Mutational analysis of a nanobody designed against ribosomal protein bS20

The target was bS20, a protein of the bacterial small ribosomal subunit. The site lay on its helices and combined polar and charged side chains with a group of aliphatic ones.

Target sequence: MPHHKAYKKSMRKDARARQENRAYRSQMRSIVRKVRESRTQAEGQEVLRQAVSILDHLASKGVIHRNNASNHKSKLSQYVAKLPA

The binder was a 120-residue nanobody with this starting sequence: QVQLQESGGGLVQAGGSLRLSCAASGSISSAIYVGWYRQAPGKEREQVAGIDSVGSTYYADSVKGRFTISRDNDTVYLQMNSLKPEDTAVYYCAADFPDPRRPGGFVRYWGQGTQVTVSS

The predicted pose of the binder on its target:
Amino acid sequence: MPHHKAYKKSMRKDARARQENRAYRSQMRSIVRKVRESRTQAEGQEVLRQAVSILDHLASKGVIHRNNASNHKSKLSQYVAKLPA
Amino acid sequence: QVQLQESGGGLVQAGGSLRLSCAASGSISSAIYVGWYRQAPGKEREQVAGIDSVGSTYYADSVKGRFTISRDNDTVYLQMNSLKPEDTAVYYCAADFPDPRRPGGFVRYWGQGTQVTVSS
Repeated sequence: MPHHKAYKKSMRKDARARQENRAYRSQMRSIVRKVRESRTQAEGQEVLRQAVSILDHLASKGVIHRNNASNHKSKLSQYVAKLPA
Repeated sequence: QVQLQESGGGLVQAGGSLRLSCAASGSISSAIYVGWYRQAPGKEREQVAGIDSVGSTYYADSVKGRFTISRDNDTVYLQMNSLKPEDTAVYYCAADFPDPRRPGGFVRYWGQGTQVTVSS
């Protein structure tokens, strides 16, 4: 049976992790929507630049793996590349 | 080094409103993410709100519909309406800035906190 202090600390960490996952999902959803709402390559490239920074931030926090961040950047970049000039 | 300073805390009756501000010694505009956190005595610090560089927001369930986070180039705000005694805590802002020494890296800075007390 875990020590009371260790158990409480583990429970608090788990709650914090759940809260951060909800924030992560909201942030990811929002930036994907912004990219998909872009109408031109110029607009899309500006939004993409912001998306790259956000994905790097999420990876730096350990919320997503660095490889996952790279995959998202690649998919978004490909989408923007197909937009009209 | 970035220094953050919270202001706008104080004593308010239940149902009242307060507006917290968070300012950086430089510009807050280069932060990729800014969050508001609170800690009541004997409890863990919890995030109540956050805003990223593209304006996407996050709110804890306990404050949704009552608190609003916003930012301009100089300041991040937390508008707190319909305050309850359980909102009593020290409120902190924290901001994540790009680390110029590490590509893709970030550094988080914390303010010293501002007391919010909500009386019945």

All structures and outcomes were predicted computationally rather than measured, and real binding may differ. Residues are numbered sequentially along each chain, not by an antibody scheme. Every mutation was made in the binder, starting from the best design so far, termed the incumbent.

(1) Tyr33 to Leu was predicted to render the binder less potent than the starting design. In CDR1, Tyr33 had rested against target His57, whereas the mutant could not be placed reliably on the target. Leucine is hydrophobic but has no flat ring, so the histidine may have been better served by an aromatic partner. Tyr33 was kept.

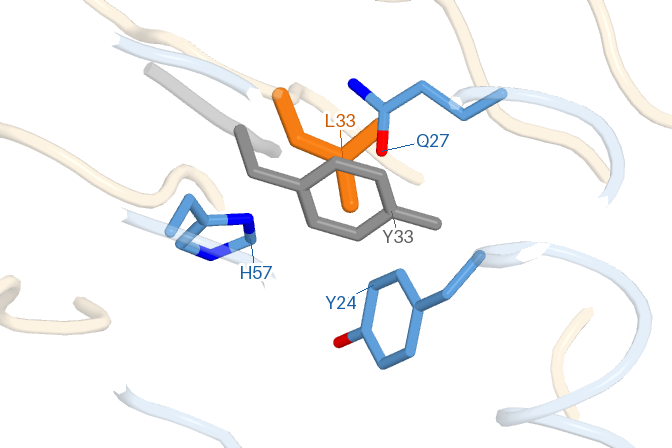
Tyr33 to Leu, with the old side chain in gray, the new one in orange and target Tyr24, Gln27 and His57 in blue. Here and below, any dashes link polar atoms that lie close in one sampled model; the text goes by what most predictions agree on, which may be fewer bonds.

(2) After Tyr58 to Trp, predicted binding was reduced. This CDR2 tyrosine had lain against target Ala23, and no dependable binding mode emerged with tryptophan. The larger indole may have been hard to accommodate so close to the helix. The starting design remained the incumbent.

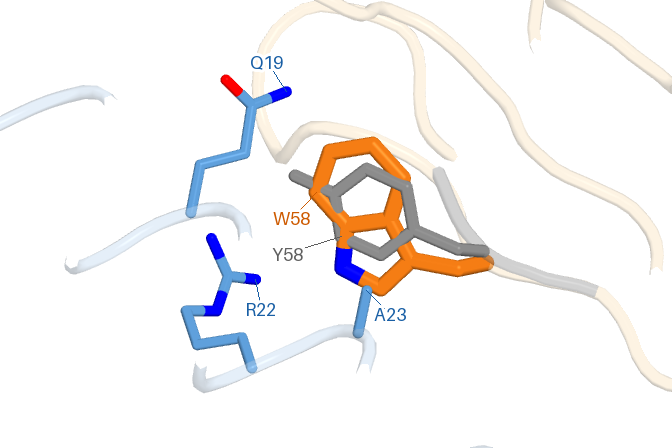
Tyr58 to Trp, overlaid on the earlier pose, with target Gln19, Arg22 and Ala23.

(3) With Ser53 to Val and Gly104 to Gln, the binder appeared in the model to bind more tightly. Ser53 in CDR2 had only grazed target Gln50 and Ile54, whereas valine packed against that isoleucine, a suitable partner for a nonpolar side chain. In CDR3, Gly104 had skimmed target Asp56 and Ser60, and glutamine made fuller contact with the aspartate. The binder also shifted, drawing its Tyr58 off target Ala23 and separating its Arg108 from the similarly charged target Lys61. This mutant alone could not apportion the gain, and both mutations were carried forward.

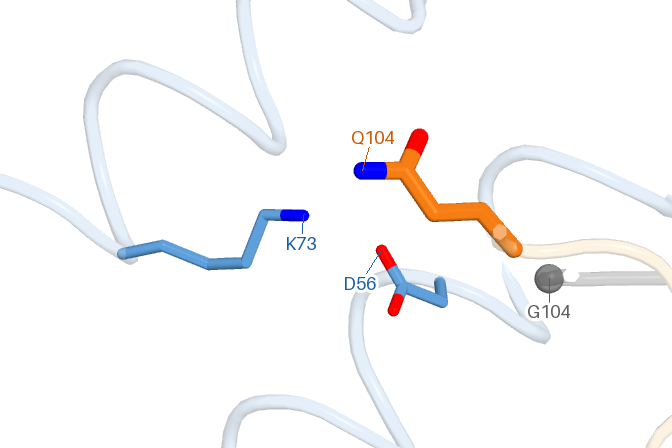
Gly104 to Gln, with target Asp56 and Lys73.

(4) Introduced into the incumbent, Tyr58 to Arg severely impaired predicted binding. Tyr58 had no persistent target contact at this stage, and the mutant's placement was uncertain, so the contacts did not explain the loss. An added positive charge may have been unwelcome near such a basic target. The mutation was discarded.

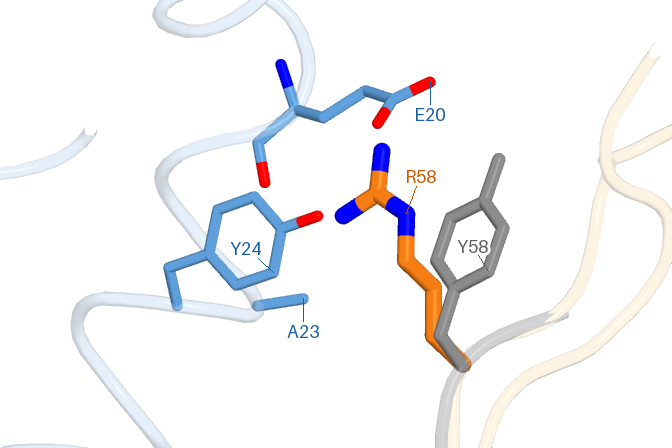
Tyr58 to Arg, overlaid on the earlier pose, with target Glu20, Ala23 and Tyr24.

(5) Val54 to Ser together with Phe106 to Gln was predicted to leave the binder far less potent. Val54 in CDR2 had contacted target Gln50 and Ile54, while Phe106 in CDR3 had covered target Asp56 and His57. No convincing complex was obtained. Polar replacements probably removed useful nonpolar surface, although the two effects could not be separated. Neither was retained.

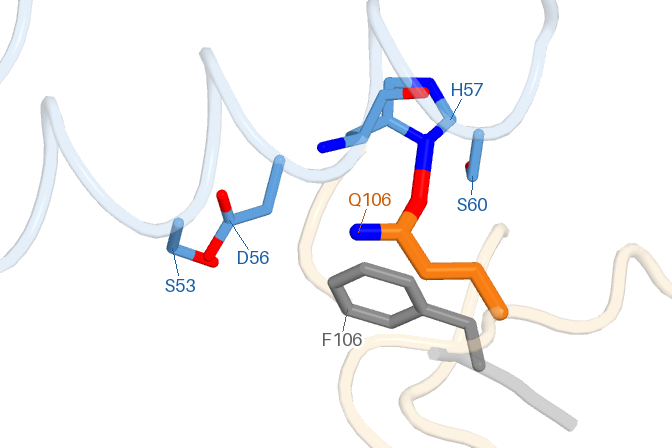
Phe106 to Gln, with target Ser53, Asp56, His57 and Ser60.

(6) Following Val54 to Phe and Phe106 to Leu, computed binding fell sharply. Both positions stayed hydrophobic, yet the binder again lacked a well-defined orientation. Shape therefore seemed to matter too: a ring may have crowded target Ile54, or leucine may have matched target His57 poorly. The incumbent stood.

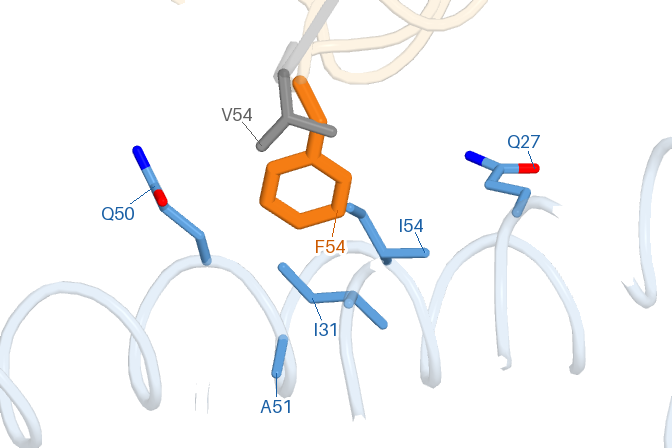
Val54 to Phe, overlaid on the earlier pose, with target Gln27, Ile31, Gln50, Ala51 and Ile54.

(7) With Ser56 to Asp, the binder was expected to bind much less tightly. Ser56 in CDR2 had made only glancing contact with target Gln27, and the mutant had no trustworthy placement. With so little contact to lose, the penalty plausibly came from bringing a carboxylate against neutral target residues, where shedding its water would be costly. Aspartate was rejected.

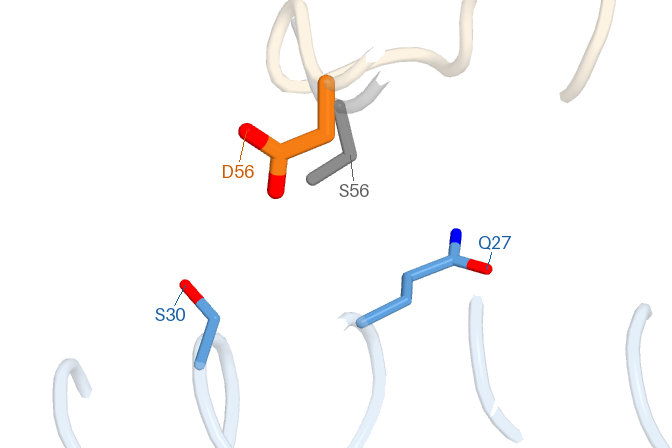
Ser56 to Asp, overlaid on the earlier pose, with target Gln27 and Ser30.

(8) Swapped into the incumbent, Asp96 to His greatly weakened modelled binding. Asp96 in CDR3 had both touched and hydrogen-bonded to target His57, but the mutant complex was unresolved. A bulkier, mostly neutral imidazole was presumably a poor substitute for a compact carboxylate acceptor. Asp96 was kept.

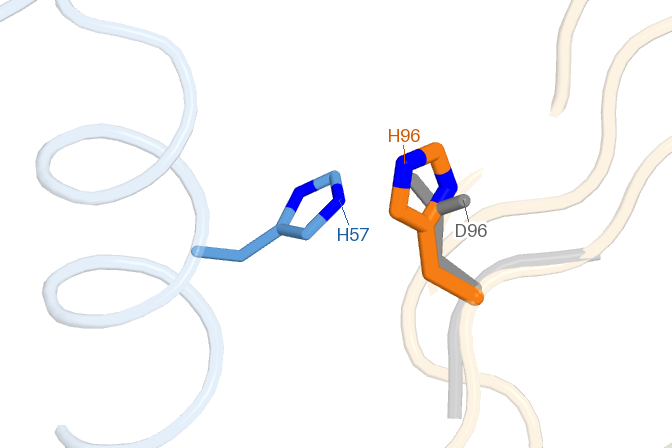
Asp96 to His, overlaid on the earlier pose, with target His57.

(9) Ser56 to Thr was predicted to make the binder far more potent. Where serine had merely brushed target Gln27, threonine sat against target Ser26, Gln27 and Ser30 and hydrogen-bonded to the last. Its extra methyl group probably added packing and helped orient the hydroxyl toward this uncharged, polar stretch of helix. Elsewhere, binder Tyr58 regained target Ala23, and framework Asp61 of the binder formed a salt bridge with target Arg22. This mutant became the incumbent.

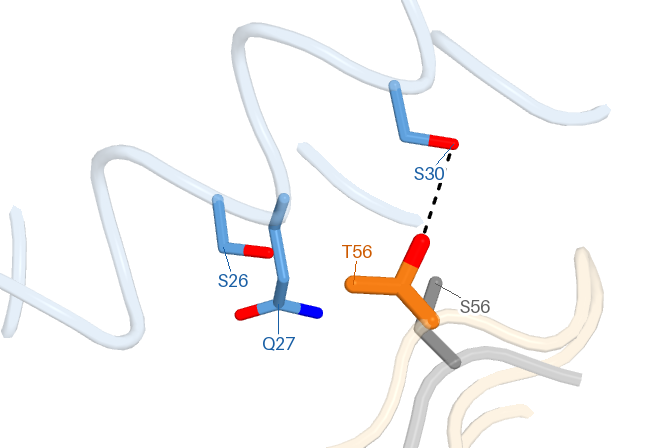
Ser56 to Thr, with target Ser26, Gln27 and Ser30.

(10) After Phe106 to Tyr, predicted binding was greatly reduced. Phenylalanine had spanned target Asp56, His57 and Ser60, of which tyrosine retained only His57. Binder Ile32 lost target Ile54, binder Thr56 lost target Gln27, and binder Tyr58 gave up a hydrogen bond to target Gln19. New contacts from binder Tyr33 to target Gln27 and binder Tyr58 to target Arg22 did not compensate. The added hydroxyl apparently fitted poorly and disturbed the wider interface, and Phe106 was retained.

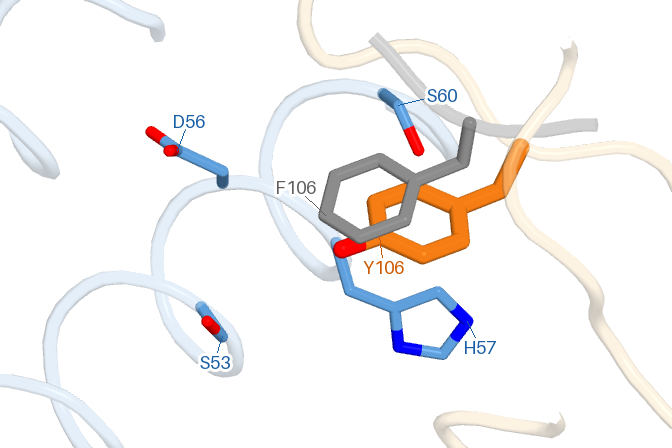
Phe106 to Tyr, with target Ser53, Asp56, His57 and Ser60.

(11) With Val54 to Leu, the modelled binder appeared to hold the target more tightly. Valine had contacted target Lys34, Gln50 and Ile54. Leucine kept the latter two, reached target Ile31 and exchanged the packing against target Lys34 for a backbone hydrogen bond. Binder Asp52 also came to rest on target Ile54. The longer aliphatic side chain probably filled the space between the two isoleucines more fully, and it was carried forward.

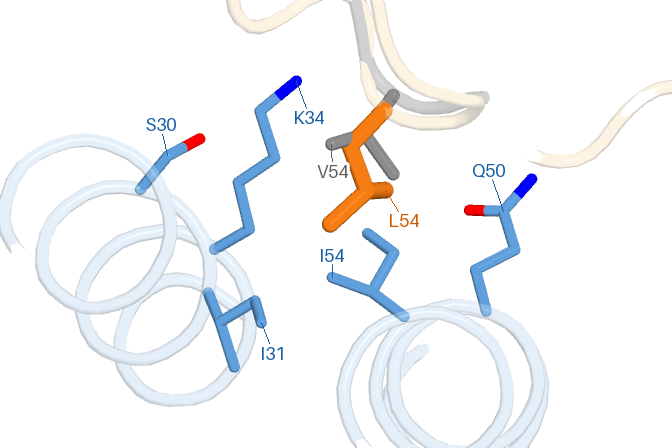
Val54 to Leu, with target Ser30, Ile31, Lys34, Gln50 and Ile54.

(12) Placed in the incumbent, Ile32 to Pro strongly impaired computed binding. Ile32 in CDR1 had lain across target Ser53, Ile54 and His57, and no reliable arrangement was found with proline. Because proline restricts the backbone and lacks an amide hydrogen, it may have distorted the loop as well as reducing its packing surface. The incumbent was unchanged.

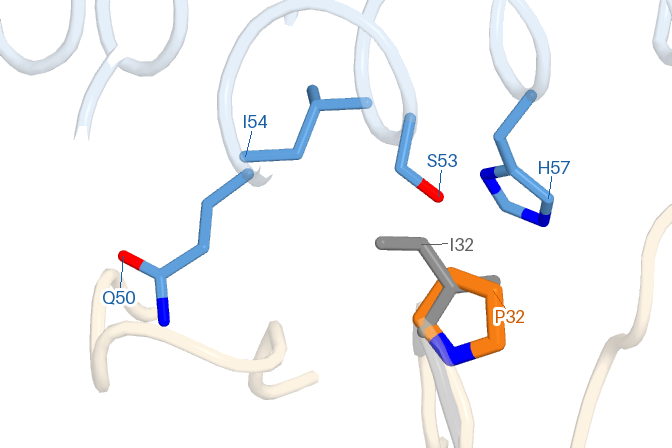
Ile32 to Pro, overlaid on the earlier pose, with target Gln50, Ser53, Ile54 and His57.

(13) Ile32 to Val, Gly55 to Asn and Thr57 to Val were together predicted to render the binder more potent. The smaller Val32 preserved the contacts with target Ser53, Ile54 and His57. In CDR2, Asn55 lightly touched target Lys34, where glycine had lacked a steady partner, and Val57 lost threonine's marginal contact with target Ser26. Binder Leu54 additionally reached target Ala51. This suggested closer seating on the aliphatic patch, but no single mutation could be credited. All three entered the incumbent.

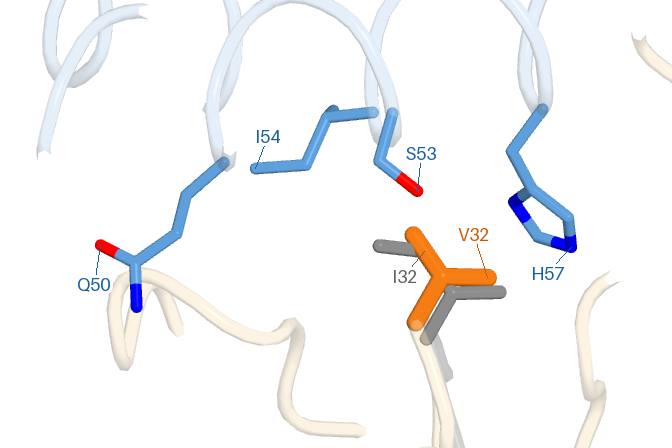
Ile32 to Val, with target Gln50, Ser53, Ile54 and His57.

(14) After Asn55 to Asp, Asp96 to Asn and Gln104 to Leu, expected binding was much lower. In the incumbent, Asn55 had bordered target Lys34, Asp96 had hydrogen-bonded to target His57, and Gln104 had leaned on target Asp56 while hydrogen-bonding to target Arg66. The mutant could not be positioned with confidence. Neutralizing Asp96 may have weakened its pairing with the histidine, and a leucine side chain cannot hydrogen-bond, but the cause was not isolated. None was kept.

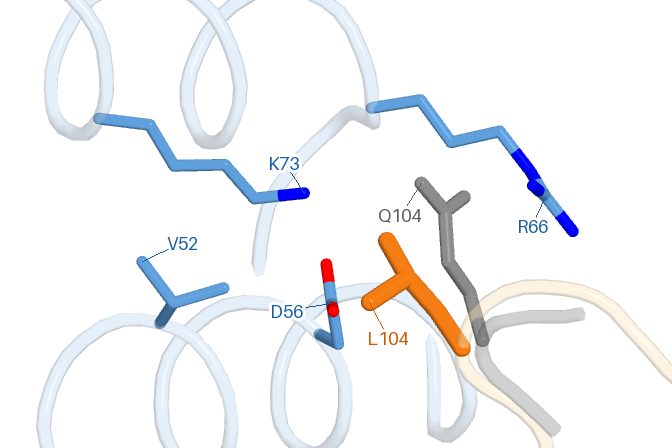
Gln104 to Leu, overlaid on the earlier pose, with target Val52, Asp56, Arg66 and Lys73.

(15) With Leu54 to Pro, the binder was predicted to bind far less tightly. Leucine had engaged target Ile31, Lys34, Gln50, Ala51 and Ile54, with a backbone hydrogen bond to the lysine. Proline yielded no credible binding mode, probably because its compact ring could not span this patch or altered the CDR2 turn. Leu54 stayed.

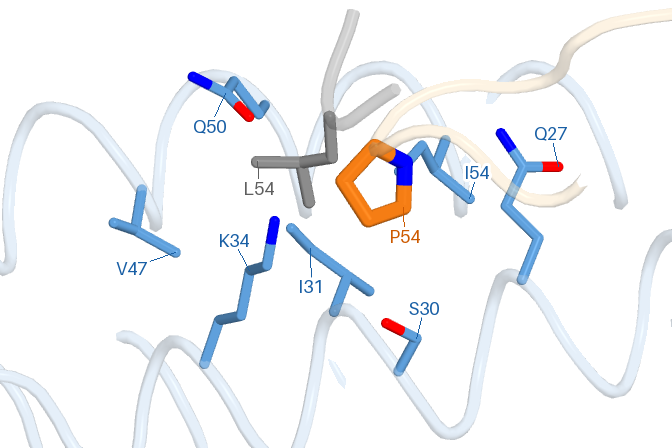
Leu54 to Pro, with target residues including Ile31, Lys34, Gln50 and Ile54.

(16) Swapped into the incumbent, the reversion Gln104 to Gly left predicted binding about the same. Packing against target Asp56 and the hydrogen bond to target Arg66 gave way to faint contact with target Asp56 and Ser60. The glutamine's interactions thus seemed to add little, perhaps because water could replace them. This pointed to Val53 as the likelier source of the gain in mutant 3, although the background had since changed. The incumbent retained Gln104.

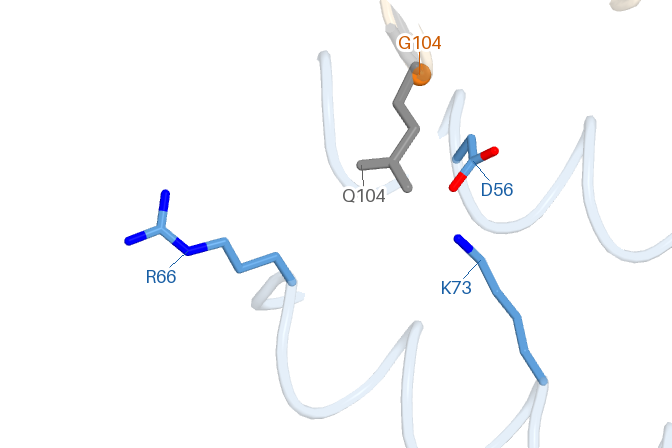
Gln104 to Gly, with target Asp56, Arg66 and Lys73.

(17) Asp52 to Trp, Leu54 to Thr and Asp96 to Glu were computed to make the binder much less potent. Asp52 in CDR2 had hydrogen-bonded to target Gln27 and touched target Ile54, whereas tryptophan lay along target Ala23, Tyr24 and Gln27. Thr54 gained a hydrogen bond to target Gln27 but lost leucine's packing on target Lys34, Gln50 and Ala51. Glu96 still hydrogen-bonded to target His57 and added a salt bridge to target Lys61. Meanwhile, binder Thr56 left target Ser30 and bonded to target Gln27, and binder Val53 lost target Gln50. The new polar contacts apparently could not offset the disrupted CDR2 packing. No single mutation could be blamed, and all were discarded.

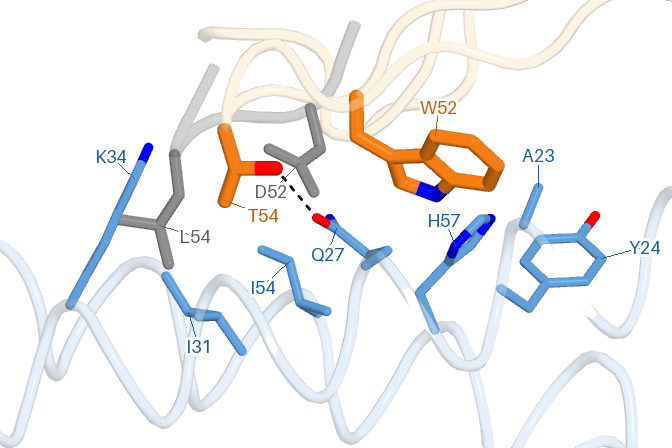
Leu54 to Thr and Asp52 to Trp, with target Ala23, Tyr24, Gln27, Ile31, Lys34, Ile54 and His57.

(18) After the reversions Val32 to Ile and Leu54 to Val, modelled binding was greatly reduced. Ile32 touched the same target residues as Val32, but Val54 lost target Ala51 and the backbone hydrogen bond to target Lys34. Binder Asp52 and Val53 also parted from target Ile54 and Gln50, respectively. Together with mutant 11, this implicated the shorter side chain at position 54, without excluding a role for position 32. Neither reversion was adopted.

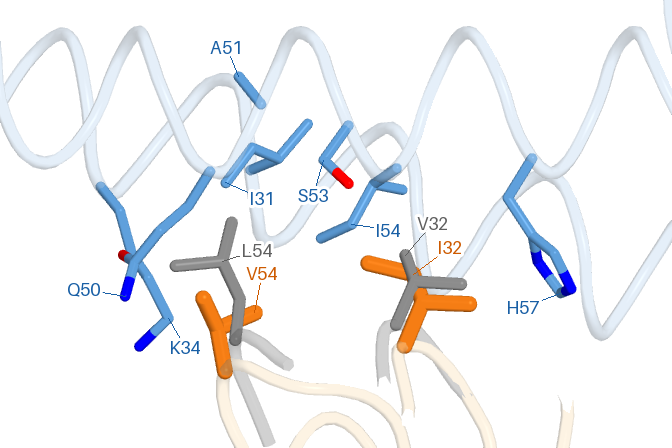
Leu54 to Val and Val32 to Ile, with target Ile31, Lys34, Gln50, Ala51, Ser53, Ile54 and His57.

The best design overall was mutant 13, which differed from the start in carrying Val32, Val53, Leu54, Asn55, Thr56, Val57 and Gln104. It was predicted to bind far better than the starting design, and its interface was modelled with confidence.

Final sequence: QVQLQESGGGLVQAGGSLRLSCAASGSISSAVYVGWYRQAPGKEREQVAGIDVLNTVYYADSVKGRFTISRDNDTVYLQMNSLKPEDTAVYYCAADFPDPRRPQGFVRYWGQGTQVTVSS

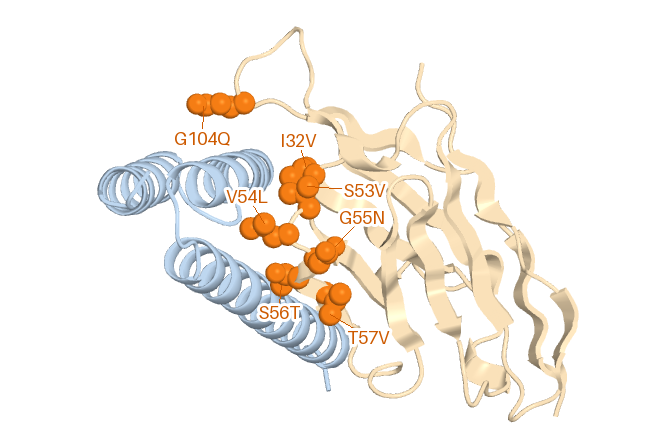
The final complex, with the target in pale blue, the binder in pale orange and side chains that differ from the start as orange spheres.

The predictions favored a binder whose CDR2 matched two neighboring surfaces. The aliphatic patch of target Ile31, Ala51 and Ile54 was best served by leucine at binder position 54, with valines at 32 and 53 alongside. The polar stretch of target Ser26, Gln27 and Ser30 favored threonine at binder position 56, which supplied both a hydroxyl and a methyl group. Leu54 and Thr56 were the gains established by single mutations.

Around target His57, the predictions favored keeping the binder's aromatic Tyr33 and Phe106 and the short carboxylate of Asp96. Near target Gln19 and Ala23, tyrosine was preferred to tryptophan or arginine at binder position 58. Binder Asp52 hydrogen-bonded to target Gln27, and binder Glu44 and Asp61 paired with target Arg16 and Arg22, though none of these was tested alone. Binder position 104 accepted glutamine or glycine about equally.

The changes to avoid in the binder, by these predictions, were proline at 32 or 54, aspartate at 56, histidine at 96, leucine at 33 and even one added hydroxyl on Phe106. Polar or aromatic residues at 54 and nonaromatic ones at 106 also fared poorly, although only in combined mutants. In general, modest adjustments that improved the fit of an existing contact were favored over large changes in bulk or charge.